The starting design is a 67-residue minibinder that lays its β-sheet across a helix and a neighbouring strand of bacterial CheD, a probable chemoreceptor glutamine deamidase.

Starting design: MFILDEQLDADDRTRTYRARDEDGRPVLVALIRDEDGRLLAYVFDEEGEATVYLVKELSPDGILVVQ

Target: MQFKTMHYKQIKELKAENFVSTGCIATGTKEGLLTSSPLGSCVVVIAYDICTKIGGLAHIMLPGKSPKGSDNKYADNAIANLIDELKNLGAREKNIEICLVGGANVLRRENDNIADQLIISIFEIIKKKKLKVTELSLGGYERRTAKLDLSSGVVSFTIGDSVENKLYQFTAEKIKGE

Backbone model:
Amino acid sequence: MQFKTMHYKQIKELKAENFVSTGCIATGTKEGLLTSSPLGSCVVVIAYDICTKIGGLAHIMLPGKSPKGSDNKYADNAIANLIDELKNLGAREKNIEICLVGGANVLRRENDNIADQLIISIFEIIKKKKLKVTELSLGGYERRTAKLDLSSGVVSFTIGDSVENKLYQFTAEKIKGE
Amino acid sequence: MFILDEQLDADDRTRTYRARDEDGRPVLVALIRDEDGRLLAYVFDEEGEATVYLVKELSPDGILVVQ
Repeated sequence: MQFKTMHYKQIKELKAENFVSTGCIATGTKEGLLTSSPLGSCVVVIAYDICTKIGGLAHIMLPGKSPKGSDNKYADNAIANLIDELKNLGAREKNIEICLVGGANVLRRENDNIADQLIISIFEIIKKKKLKVTELSLGGYERRTAKLDLSSGVVSFTIGDSVENKLYQFTAEKIKGE
Repeated sequence: MFILDEQLDADDRTRTYRARDEDGRPVLVALIRDEDGRLLAYVFDEEGEATVYLVKELSPDGILVVQ
């Protein structure tokens, strides 16, 4: 069973209040805001090529690969599909940089370590694919949201009840090293 | 050994830092326990390489690792 992958246009057409939800990917070029829905144990992968201003956001729930077909709730599927969509839009893989946000134990349940399992899974995928990670906001007990501004390359986030703060801004200098 | 510059998060299970390697180059370090309870350090360098180490000692200013 195939699972829906949403392009940035679909999310943008649904208005700014709509967020990239669990198991969804959004991508876009040059302008627009990609915003995650609230993150508990889930992790958002934000990927961006500053040279082309092509970027995306994947909202990931589960470690590993889907047992049936492609399902973007799973880290392997979501990261592969996110990178493929960026490349299809014209991004160059060597210029793509990553921020990670989420993975909190918001429910404080017993000894459930699903967030840790997901984080490790994502780290191993990133290591295997040699994707460059530039910034992290992971762990703890507070829910987060994350946002990518495609025009500026600014990643912002909230944690708990905080105001929106800048996490990172992607730059072109090191990426252009060919 | 990694010299810690700034802790980005505080959690018993996952901690993240800005740090430097022995050559003074900046890295991002994430500490996390695996299924066997071993404390691992995932270290991401500026070139896009990630390396996993076993943490031997952790102090406020540094992380001593083995690979």

All structures and binding changes here are computational predictions, not observations.

The binder's A30, I32, Y42, F44, A50 and V52 cover the target helix from D116 to K127. Its T16, R18 and L28 meet the target's V133 to L136, while D9 and D11 reach L138, G140 and R144. Throughout, residues numbered above 100 are the target's, and the rest are the binder's.

## Trial 1: L28N

Q: L28, on strand 3, rests against the target's V133, T134 and E135. What does L28N do?

A: It is predicted to be very damaging, and no reliable binding mode emerges. A polar amide probably cannot replace leucine's nonpolar contact with this stretch.

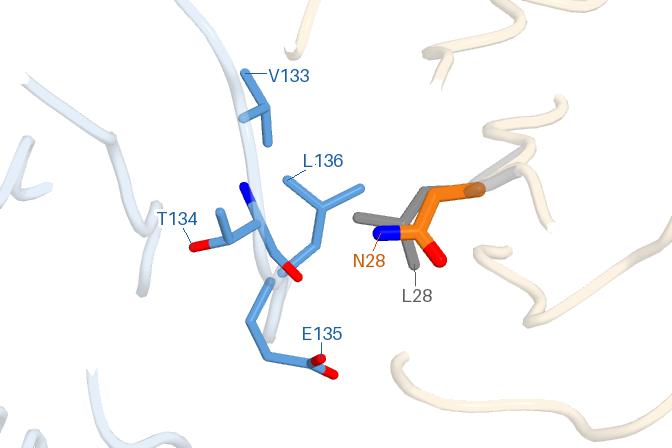
L28N beside target V133 to L136, with the old side chain gray, the new one orange and target residues blue. Here and below, any dashes link polar atoms that lie close in one sampled model; a bond that most other predictions lack is treated as absent in the text.

## Trial 2: E46W

Q: Loop residue E46 hydrogen-bonds through its backbone to the target's K132. How does E46W fare?

A: It comes out far behind in the prediction, with no dependable placement. A backbone bond need not depend on the side chain, so that contact does not explain the loss.

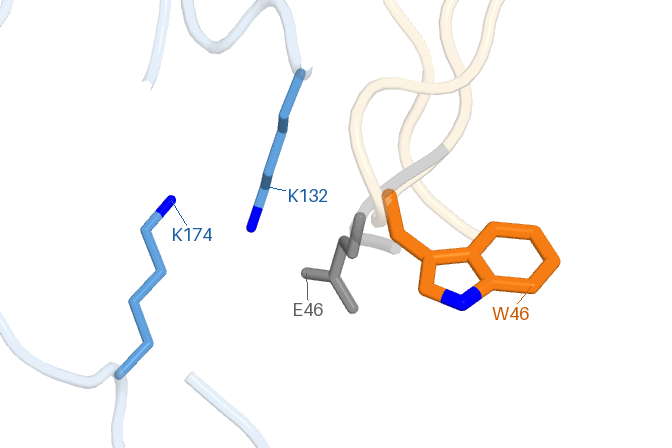
E46W with target K132 and K174.

## Trial 3: A50Q

Q: A50, on strand 5, lies against the target's K127. What follows from A50Q?

A: Predicted affinity is much lower, and the binder's position becomes uncertain. There may be too little room against the helix for glutamine.

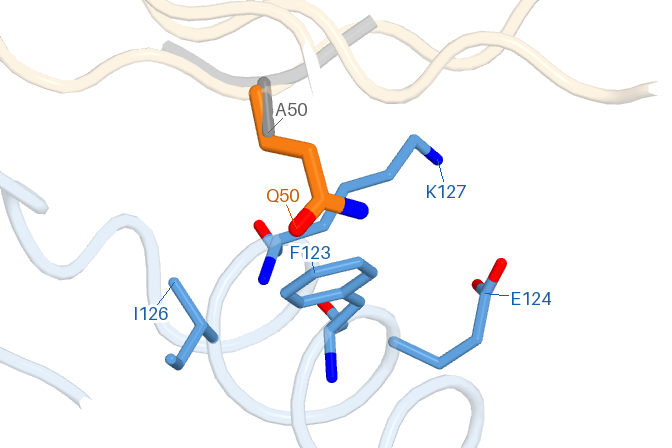
A50Q with target F123, E124, I126 and K127.

## Trial 4: Y42V

Q: Y42, on strand 4, contacts the target's F123 and E124, hydrogen-bonding to the latter. What happens with Y42V?

A: The modelled interface deteriorates sharply, leaving no trustworthy complex. Valine lacks both the ring and the hydroxyl, which probably anchor the sheet to the helix.

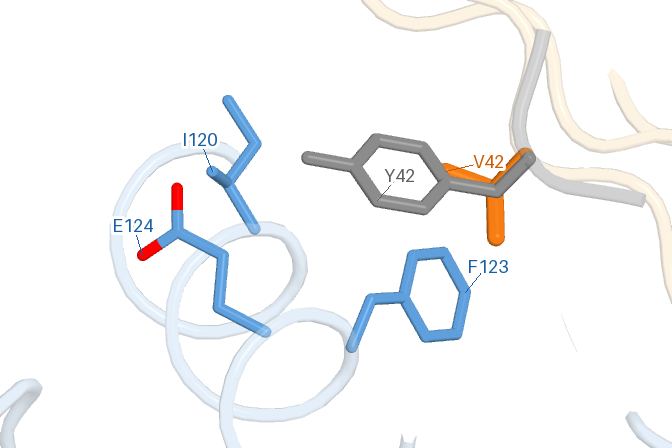
Y42V with target I120, F123 and E124.

## Trial 5: I32W

Q: I32, on strand 3, sits among the target's D116, I119 and I120. How does I32W compare?

A: It is predicted to impair binding severely. Tryptophan still touches D116 and I120 but loses I119, suggesting that its broad ring fits the helix less closely than isoleucine.

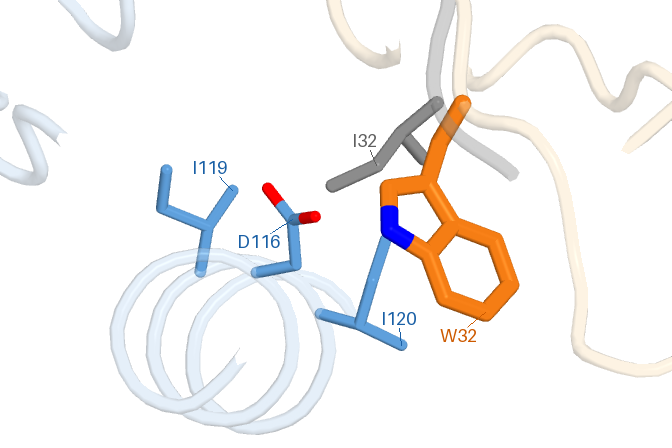
I32W with target D116, I119 and I120.

## Trial 6: F44I

Q: F44, on strand 4, meets the target's hydrophobic F123, I126 and V133. What does F44I do?

A: Predicted affinity falls steeply, and no convincing arrangement remains. Isoleucine is hydrophobic too, but may be too short to bridge helix and strand as the ring does.

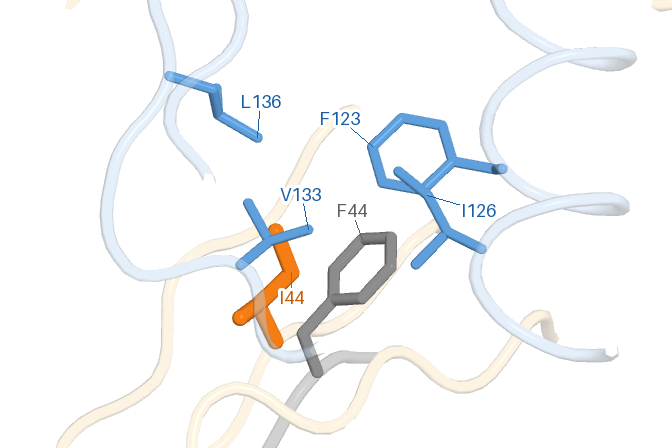
F44I with target F123, I126, V133 and L136.

## Trial 7: L28R

Q: L28 touches the target's acidic E135 as well as V133 and T134. What comes of L28R?

A: The variant lands far behind in the prediction and cannot be placed reliably. Although arginine could pair with E135, both replacements suggest that nonpolar contact matters more here.

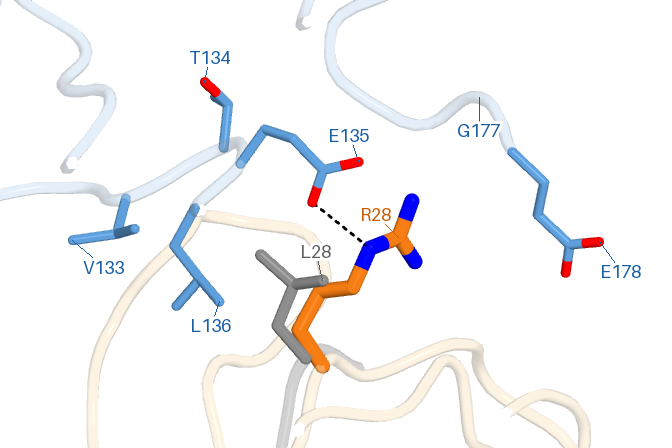
L28R with target V133 to L136, G177 and E178.

## Trial 8: P26K

Q: P26, on strand 3, has no lasting contact with the target. How does P26K fare?

A: It is predicted to be advantageous and is carried forward. Lysine has no consistent target partner either, but R13 gains a hydrogen bond to the target's D112 backbone. The effect may be indirect: replacing proline restores a backbone NH and could regularize the strand.

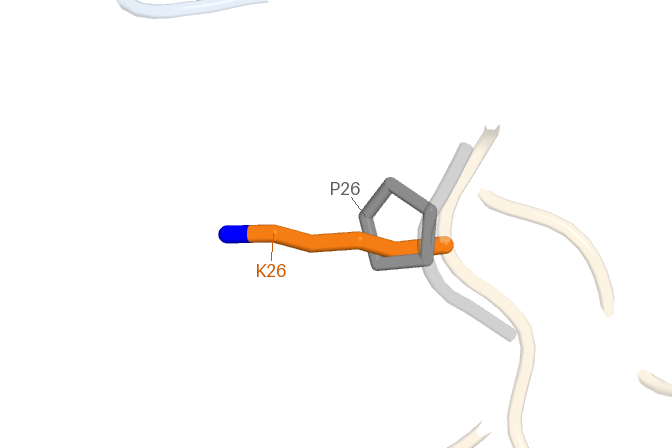
P26K, with no target residue near enough to show.

## Trial 9: Y42D

Q: In the best design so far, Y42 touches the target's I120, F123 and E124, still hydrogen-bonding to E124. What does Y42D do?

A: It is predicted to be highly damaging, with no credible docking. Aspartate removes the ring and probably repels E124.

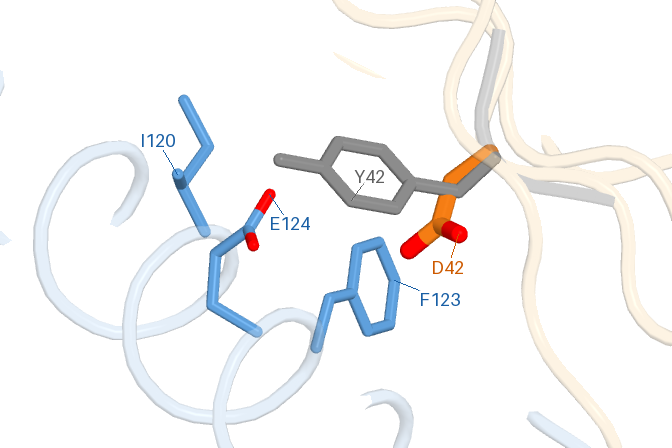
Y42D with target I120, F123 and E124.

## Trial 10: D11N

Q: Loop residue D11 touches the target's G140 and Y141 and hydrogen-bonds to the G140 backbone. What follows from D11N?

A: The modelled interface improves, so D11N joins P26K. Asparagine bonds to the backbones of both L138 and G140, plausibly because its amide can donate hydrogen bonds as well as accept them. D9 also gains contact with the target's S137, and R13 with N105.

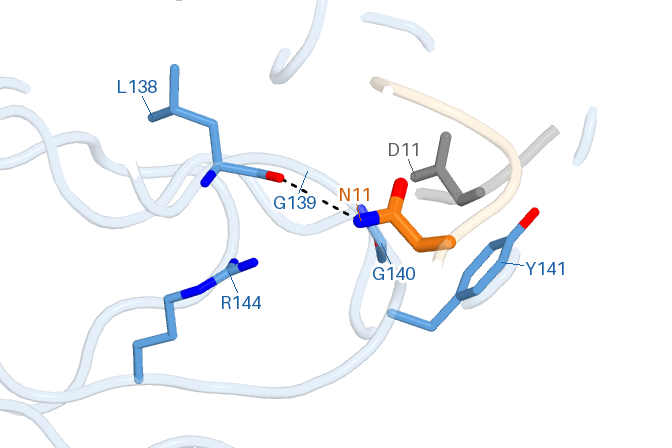
D11N with target L138 to Y141 and R144.

## Trial 11: R18Y

Q: R18, on strand 2, forms a salt bridge with the target's E135. How does R18Y compare?

A: It is predicted to be tolerated, changing little, and is not kept. Tyrosine lies against E135 and hydrogen-bonds to it, perhaps compensating for the salt bridge, while other contacts shift both ways.

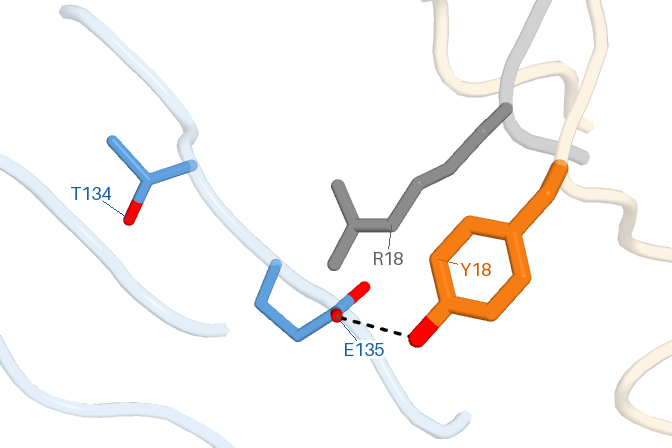
R18Y with target T134 and E135.

## Trial 12: N11T

Q: N11 hydrogen-bonds to the target backbone at L138 and G140. What happens with N11T?

A: Predicted affinity is lower, so asparagine stays. Threonine touches G140 but makes neither bond, probably lacking the reach of the amide.

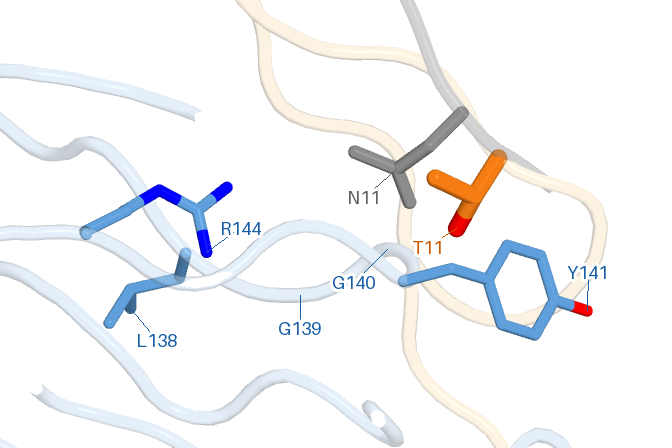
N11T with target L138 to Y141 and R144.

## Trial 13: G48Q

Q: G48, on strand 5, only grazes the target's K130, L131 and K132. What does G48Q do?

A: The modelled interface deteriorates greatly. Glutamine finds no stable partner, and among other shifts L28 trades the target's V133 for E135. Glycine may permit a close approach or backbone shape that glutamine prevents.

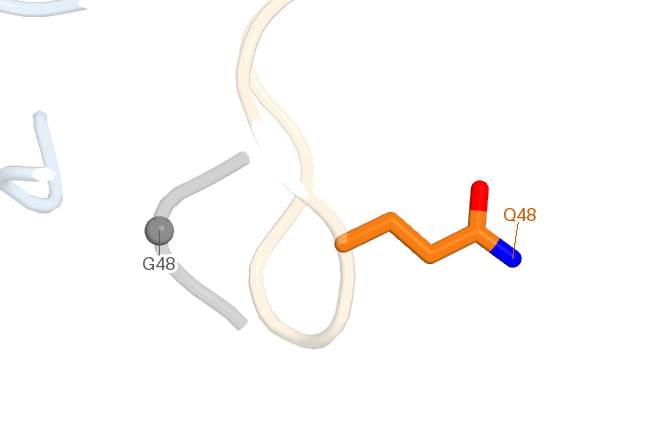
G48Q, with no target residue within drawing distance.

## Trial 14: Y42E

Q: Y42 lies against the target's F123 and hydrogen-bonds to E124. How does Y42E fare?

A: It is predicted to impair binding heavily, leaving the placement unresolved. Repulsion from E124 may contribute, but neutral valine also fares badly, so losing tyrosine's contacts is the likelier common cause.

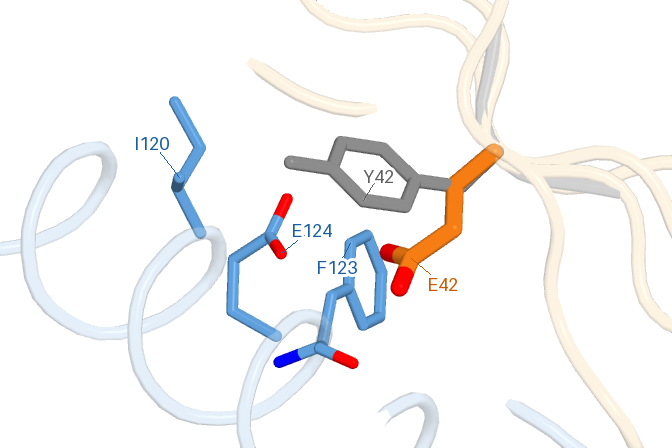
Y42E with target I120, F123 and E124.

## Trial 15: E46W

Q: With P26K+D11N in place, E46 just brushes the target's K132. What does E46W do in this setting?

A: It comes out behind in the prediction. W46 makes a backbone hydrogen bond to K132, while D9 loses the target's S137. These contacts explain little; the loop may prefer a polar residue.

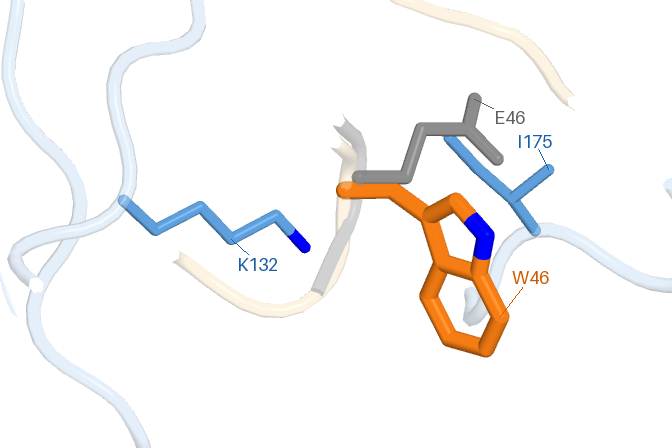
E46W with target K132 and I175.

## Trial 16: F44M

Q: F44 spans the target's F123, I126 and V133. What comes of F44M?

A: Predicted affinity is far lower, with no well-defined complex. Flexible methionine, like branched isoleucine, is a poor substitute, suggesting that this patch needs a flat aromatic ring.

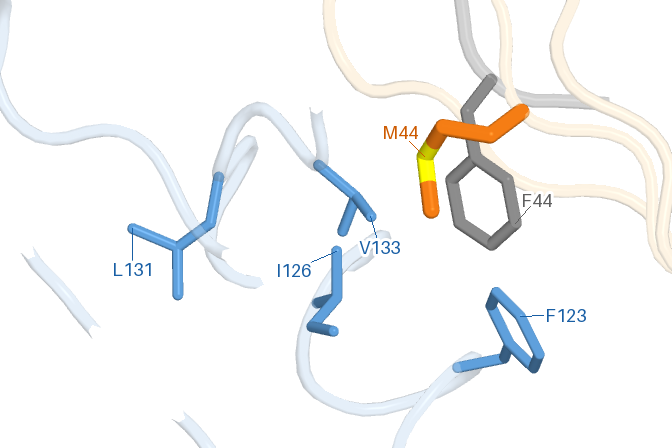
F44M with target F123, I126, L131 and V133.

## Trial 17: T16I

Q: T16, on strand 2, leans on the target's L136. How does T16I compare?

A: The mutation is predicted to be damaging. Isoleucine retains L136, but L28 loses the target's V133 and T134, and F44 loses I126. The extra bulk may nudge the sheet out of position.

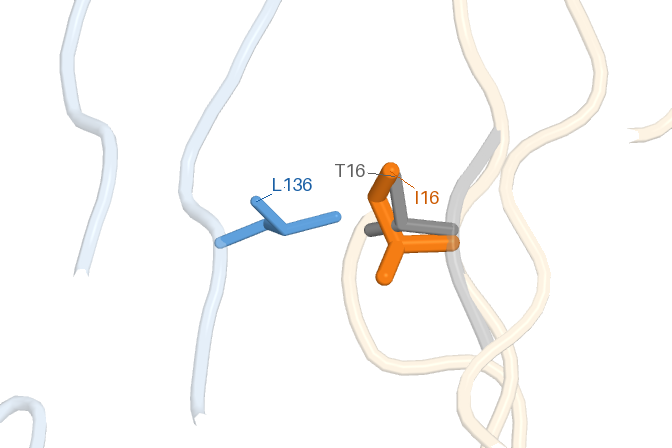
T16I with target L136.

## Trial 18: E49Y

Q: E49, on strand 5, forms a salt bridge with the target's K130. What follows from E49Y?

A: It is predicted to improve binding and is kept. Tyrosine contacts both K130 and K132, plausibly laying its ring along their hydrocarbon stems. Elsewhere, N11 and D12 engage the target's Y141 while D9 and R13 shed some contacts, so the benefit may not be wholly local.

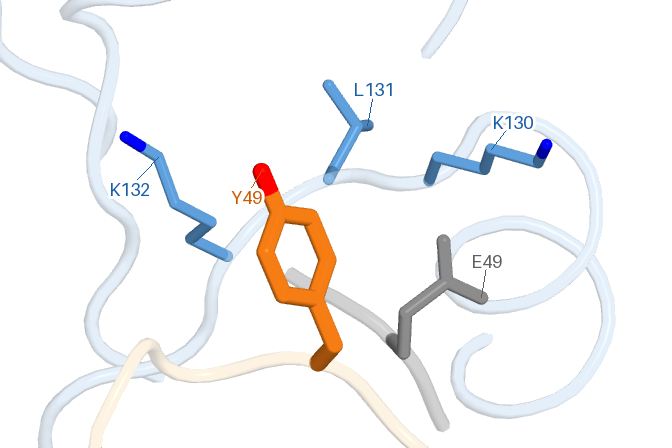
E49Y with target K130, L131 and K132.

## What the predictions favor

The best design overall carries P26K+D11N+E49Y. It has a confidently modelled interface and comes out far ahead of the start in the prediction.

Final design: MFILDEQLDANDRTRTYRARDEDGRKVLVALIRDEDGRLLAYVFDEEGYATVYLVKELSPDGILVVQ

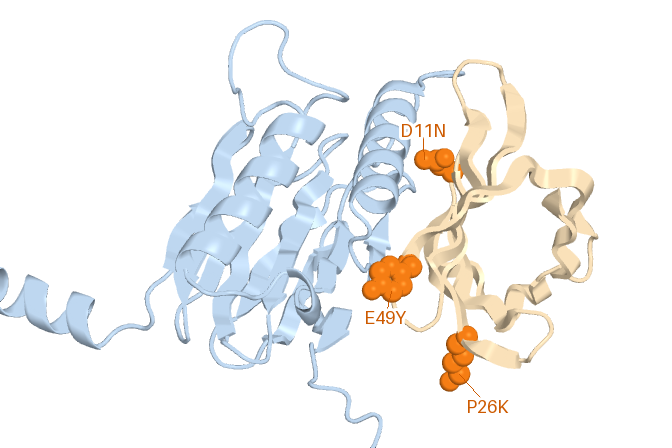
The final complex, with the target pale blue, the binder pale orange and the P26K+D11N+E49Y side chains as orange spheres.

The predictions favor a closely fitted core on the binder's sheet: tyrosine at 42 for the target's F123 and E124, phenylalanine at 44 between helix and strand, and medium-sized aliphatic residues at 28 and 32. Around it, they favor small residues at 16, 48 and 50, an amide at 11 for the target's loop backbone, and tyrosine at 49 beside its lysines. Position 18 can engage the target's E135 with either arginine or tyrosine, and lysine is preferred to proline at 26.

They disfavor removing the rings at 42 and 44, placing a polar residue at 28, swapping the amide at 11 for threonine, and adding bulk at 16, 32, 46, 48 or 50.